# Designing a minibinder for ATP10

The target was the ATP10 protein from Bacteroidota.

Target sequence: MKRLSLTLAALFIVINISNAQVGDSFPEMTGTSLTDDEITVPSATQDKMTLIGIAFSKKAEDDLKTWFQPVWERFIREADPNALIPEMKPDVNVVFIPMFTGLKRGASGSALRKMQKDVDEKLHPHVIVYSGKMGDYEDQLNMTEKDQPYFFVVNKKGEIIYATAGRSSMKKLNEVEELVTDY

Starting minibinder: MELSPEEFQEYLKLLRENLYKYLENLKTPEAESYKQQIQSLWASINPEQQFKFYLEVNRIRREFAAEQAAKNQ

All structures and effects here came from computation, not experiment.

## 1. F51K and L55R

We begin with F51K and L55R, which together were expected to raise affinity, so both entered the baseline, our best design so far. On the binder's third helix, K51 retained target M88 but gave up T181 and Y183, while position 55 moved from target E177 to Y183. Long, positive side chains plausibly suited this acidic neighborhood.

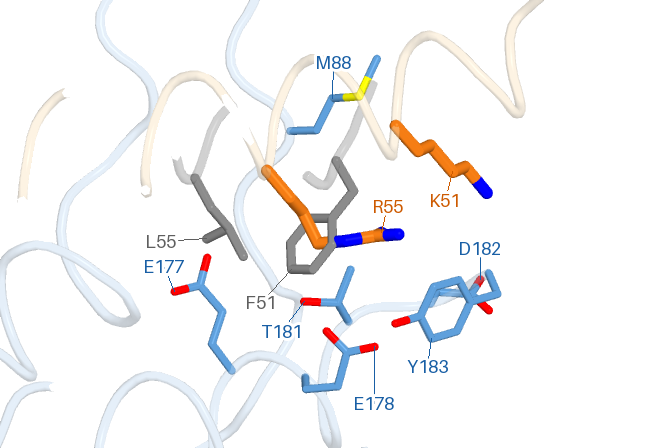
F51K and L55R near target M88, E177 and Y183, with old side chains gray, new ones orange and target residues blue. The close-ups each come from a single predicted structure, whose polar contacts are dashed; the description keeps to bonds found in a majority of the models.

## 2. R55A and R62N

Computationally, the binder carrying R55A and R62N bound far less favorably than the baseline. Alanine lost target Y183, and farther along helix 3, asparagine reduced a salt bridge with target E177 to a hydrogen bond. Either shortening could have hurt.

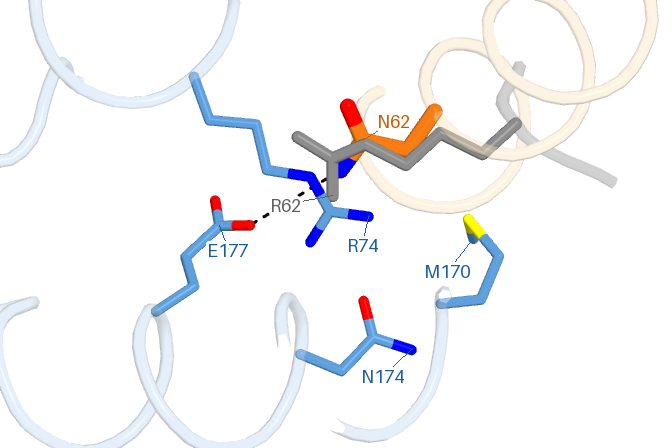
R62N near target R74, M170 and E177.

## 3. Q39E and K51Q

Q39E and K51Q seemed, in the model, to strongly disfavor complex formation. No reliable pose emerged. Binder Q39, on helix 2, had hydrogen-bonded to target L84's backbone, and glutamate cannot donate such a bond. Both swaps also made the binder more negative, perhaps unwelcome here.

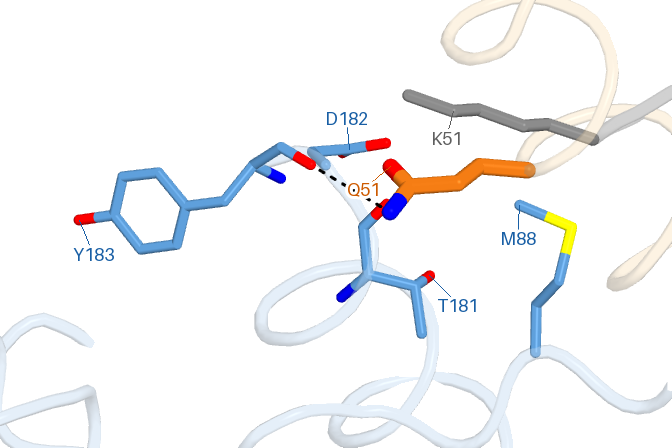
K51Q near target M88, D182 and Y183.

## 4. L41M and V57F

The L41M and V57F variant was a keeper, predicted to bind better. Position 41 made no lasting target contact either way. On helix 3, phenylalanine reached target L84 as well as I85, probably covering that hydrophobic loop more fully. Binder R61 and R62 also gained salt bridges to target E73.

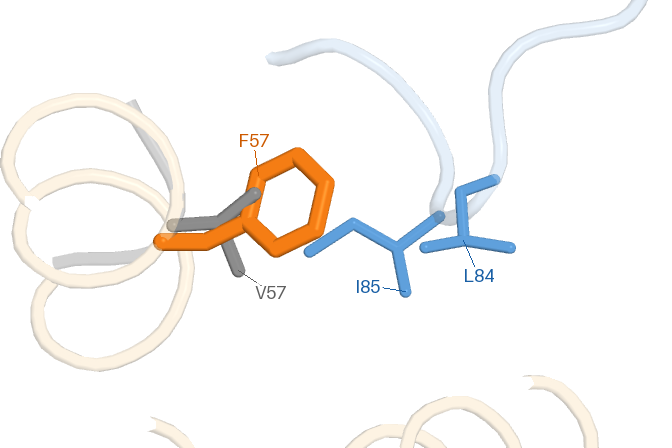
V57F beside target L84 and I85.

## 5. Y22F and Y54W

With Y22F and Y54W, predicted target engagement fell below the baseline. On helix 1, F22 still touched target L84. Tryptophan added target K89 but lost the tyrosine's hydrogen bond to M88's backbone. A later improvement also shed that bond, so the contacts offered no clear explanation.

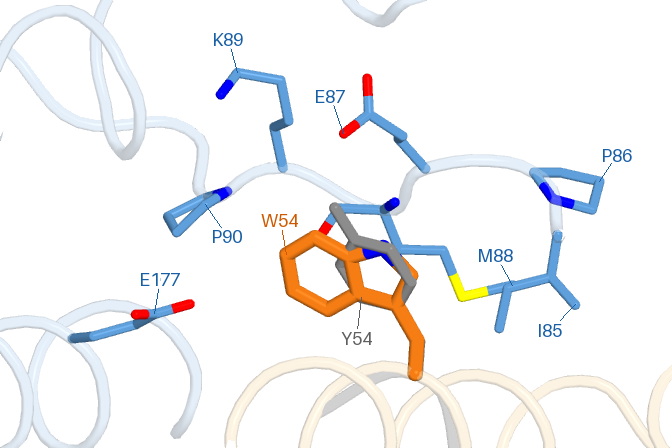
Y54W near target I85 through K89, with the old binder laid onto the new pose.

## 6. E48K, Y54R and F57S

E48K, Y54R and F57S were expected to lower affinity sharply. The model could not place this binder with confidence. E48 had held no stable contact, but both aromatics had rested against the target's L84–M88 loop, so stripping away their rings was the likelier cause.

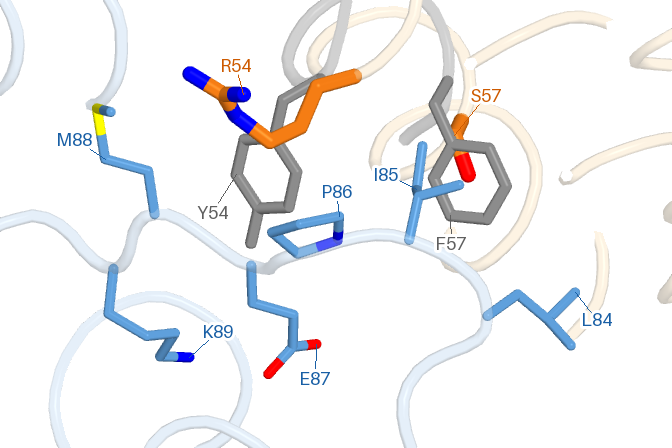
Y54R and F57S beside target L84 through K89.

## 7. W42F and P47E

Computationally, the binder carrying W42F and P47E bound more favorably, and it became the baseline. On helix 2, phenylalanine kept target I85 and P86 and added M88, which E47 only grazed. Binder Q50 also met M88. Perhaps the smaller ring let the loop settle closer.

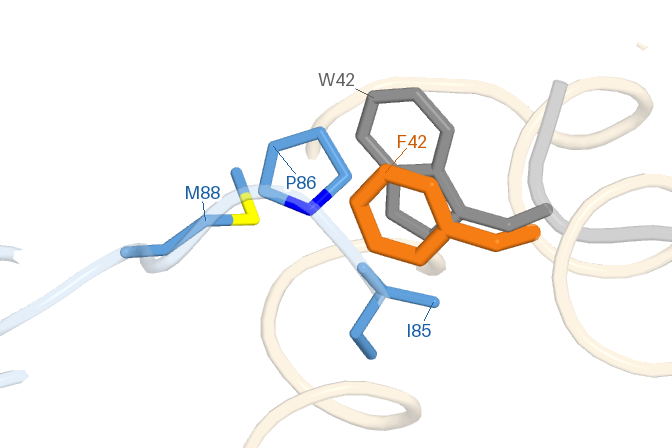
W42F beside target I85, P86 and M88.

## 8. K51M and R62Y

K51M and R62Y seemed to leave modelled complex formation about unchanged, and the baseline stayed. Methionine held target M88 and added T181. Tyrosine gave up salt bridges to target E73 and E177, but also ended a likely repulsion with R74 while still lying against it. Gains and losses may have cancelled.

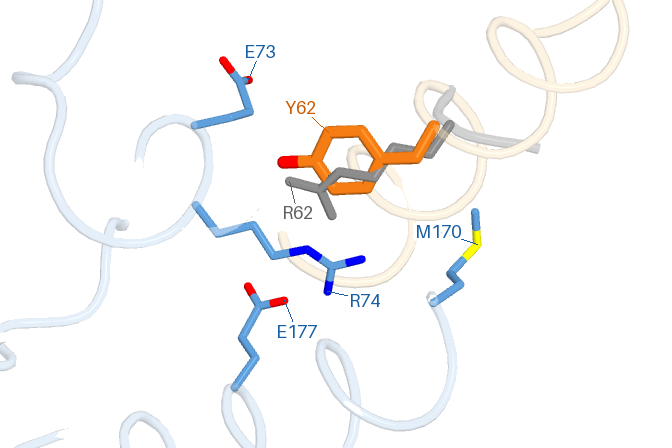
R62Y near target E73, R74 and E177.

## 9. E48I, R55D and R59H

The E48I, R55D and R59H variant was dropped, predicted to bind worse. Aspartate hydrogen-bonded to target Y183, but lost arginine's salt bridge with D182 and set a negative charge beside E177, the likeliest problem. Position 48 stayed out of contact, and position 59 lost a faint touch on target N174.

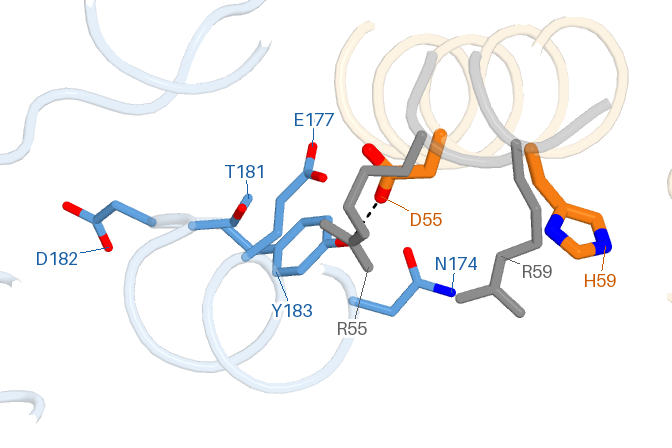
R55D and R59H near target N174, E177 and D182.

## 10. K35A and F53N

With K35A and F53N, predicted engagement fell steeply. No dependable pose remained. Binder K35, on helix 2, had leaned on target L84, and F53, on helix 3, on I85. Both swaps removed nonpolar surface that presumably cradled the loop.

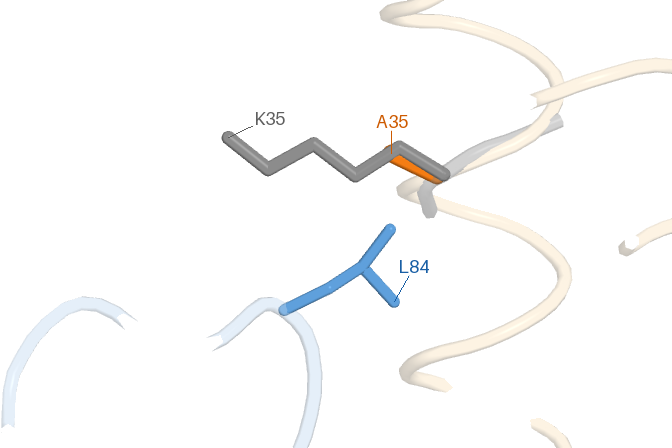
K35A beside target L84, with the variant laid onto the earlier design's pose.

## 11. I38L and F42M

I38L and F42M were expected to lower affinity greatly. The binder's placement became uncertain. These helix 2 positions had covered target L84, I85, P86 and M88. Notice that both stayed hydrophobic, which suggested that shape mattered too.

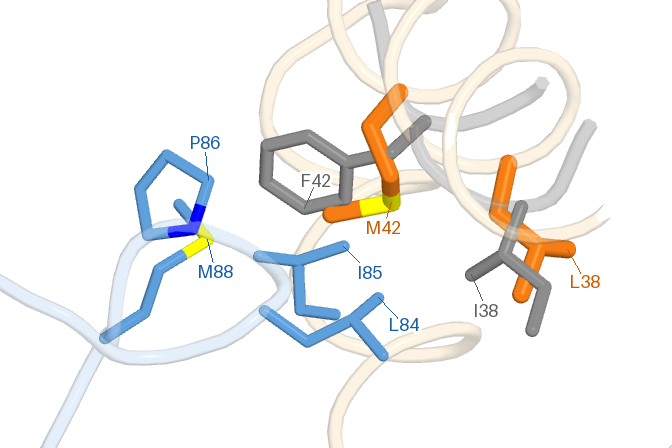
I38L and F42M near target L84, I85, P86 and M88, with the variant laid onto the earlier design's pose.

## 12. I38L and F57D

Computationally, the binder carrying I38L and F57D bound much less favorably. Leucine only brushed target L84 and I85. Aspartate lost L84 and placed a charge against I85, probably a costly mismatch. Both salt bridges to target E73 vanished too.

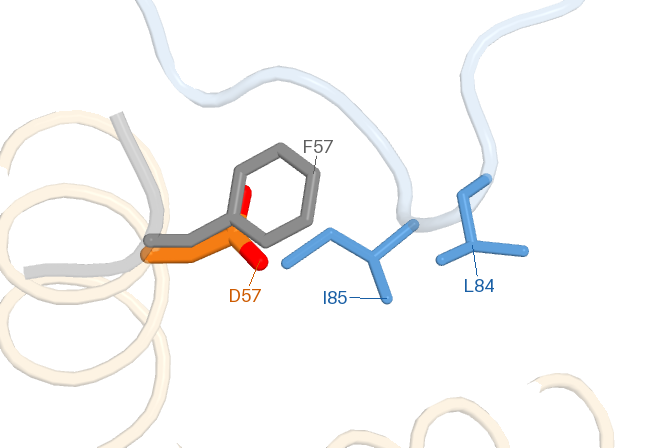
F57D beside target L84 and I85.

## 13. Q50D and R59A

Q50D and R59A seemed to weigh heavily against the modelled complex. No trustworthy pose was found. Binder Q50 had rested on target M88, while R59 had scarcely reached N174. A shorter, charged residue may have fitted poorly against methionine, though neither swap was tested alone.

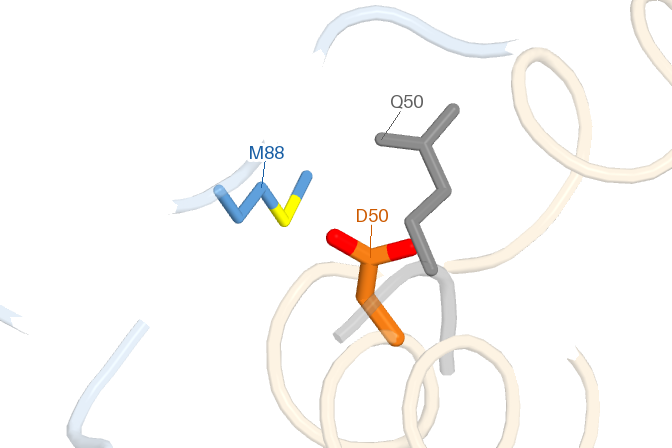
Q50D beside target M88.

## 14. F53V and Y54K

The F53V and Y54K variant was another to drop, predicted to bind far worse. Valine hardly reached target I85. Lysine touched target P86 and M88 but lost I85, E87 and K89, and binder F42 and Q50 slipped off M88. Again, removing rings apparently loosened the hold on the loop.

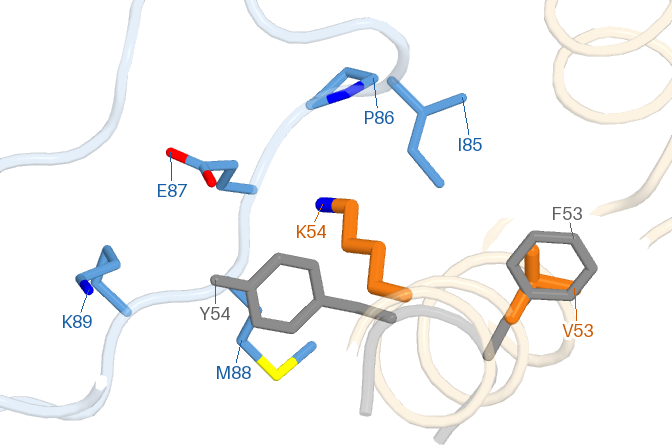
F53V and Y54K beside target I85 through K89.

## 15. K27G, K52R and R59K

With K27G, K52R and R59K, predicted engagement improved, and we carried all three forward. Position 27, in a binder loop, stayed clear of the target. R52 reached target Y183, and K59 settled against N174. Binder E48 and K51 joined in on Y183, and K51 hydrogen-bonded to target D182's backbone. This fuller grip on the target's tail plausibly outweighed binder R55's lost salt bridge to D182.

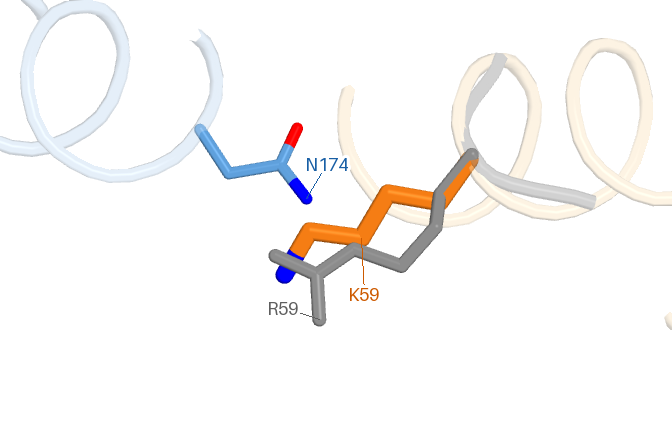
R59K beside target N174.

## 16. N46D and R52K

N46D and R52K were expected to lower affinity. Binder loop position 46 made no lasting contact either way. Restoring lysine at 52 lost target Y183, and the new contacts from binder E48 and K51 went with it. That supported the idea that arginine's broad, flat tip helped hold the tail.

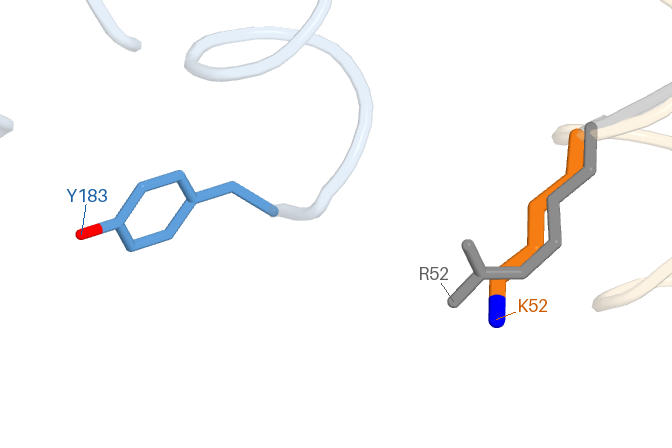
R52K beside target Y183.

## 17. K51P and R62Y

Computationally, the binder carrying K51P and R62Y bound far less favorably. Proline kept target M88 but lost D182 and Y183, and tyrosine again gave up both salt bridges. Since R62Y had been tolerated alongside K51M in step 8, suspicion fell on proline, which may have distorted helix 3.

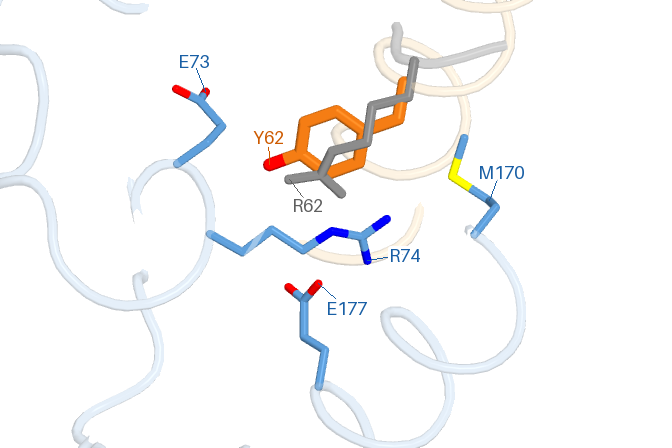
R62Y near target E73, R74, M170 and E177.

## What the predictions favored

The best design came from step 15 and carried the swaps from steps 1, 4, 7 and 15. It was predicted to bind far better than the start, with a confidently modelled interface.

Final minibinder: MELSPEEFQEYLKLLRENLYKYLENLGTPEAESYKQQIQSMFASINEEQQKRFYREFNKIRREFAAEQAAKNQ

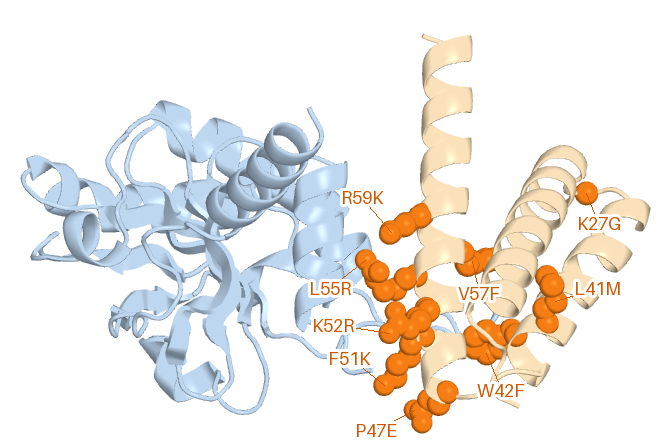
The final complex, with the target pale blue, the binder pale orange and side chains that differ from the start as orange spheres.

So what did this target want? Because the swaps came in groups, each preference was an inference. Above all, the predictions favored a close, largely nonpolar cradle for the target's L84–M88 loop. Binder Y22, K35, I38 and F57 surrounded L84, with Q39 hydrogen-bonding to its backbone. F42, F53 and F57 covered I85, while F42, Q50 and Y54 met M88.

Beside that loop, the predictions favored long, mostly positive side chains: binder K51 and R52 at target D182 and Y183, R55 at E178, K59 at N174, and R61 and R62 at E73, with R62 also pairing with E177. Methionine at 51 with tyrosine at 62 was tolerated.

They argued against replacing the cradle's aromatics with small or charged residues, adding acids at binder positions 39, 50, 55 or 57, and putting proline at 51. Even conservative swaps around the loop, such as I38L with F42M, fared badly in the model.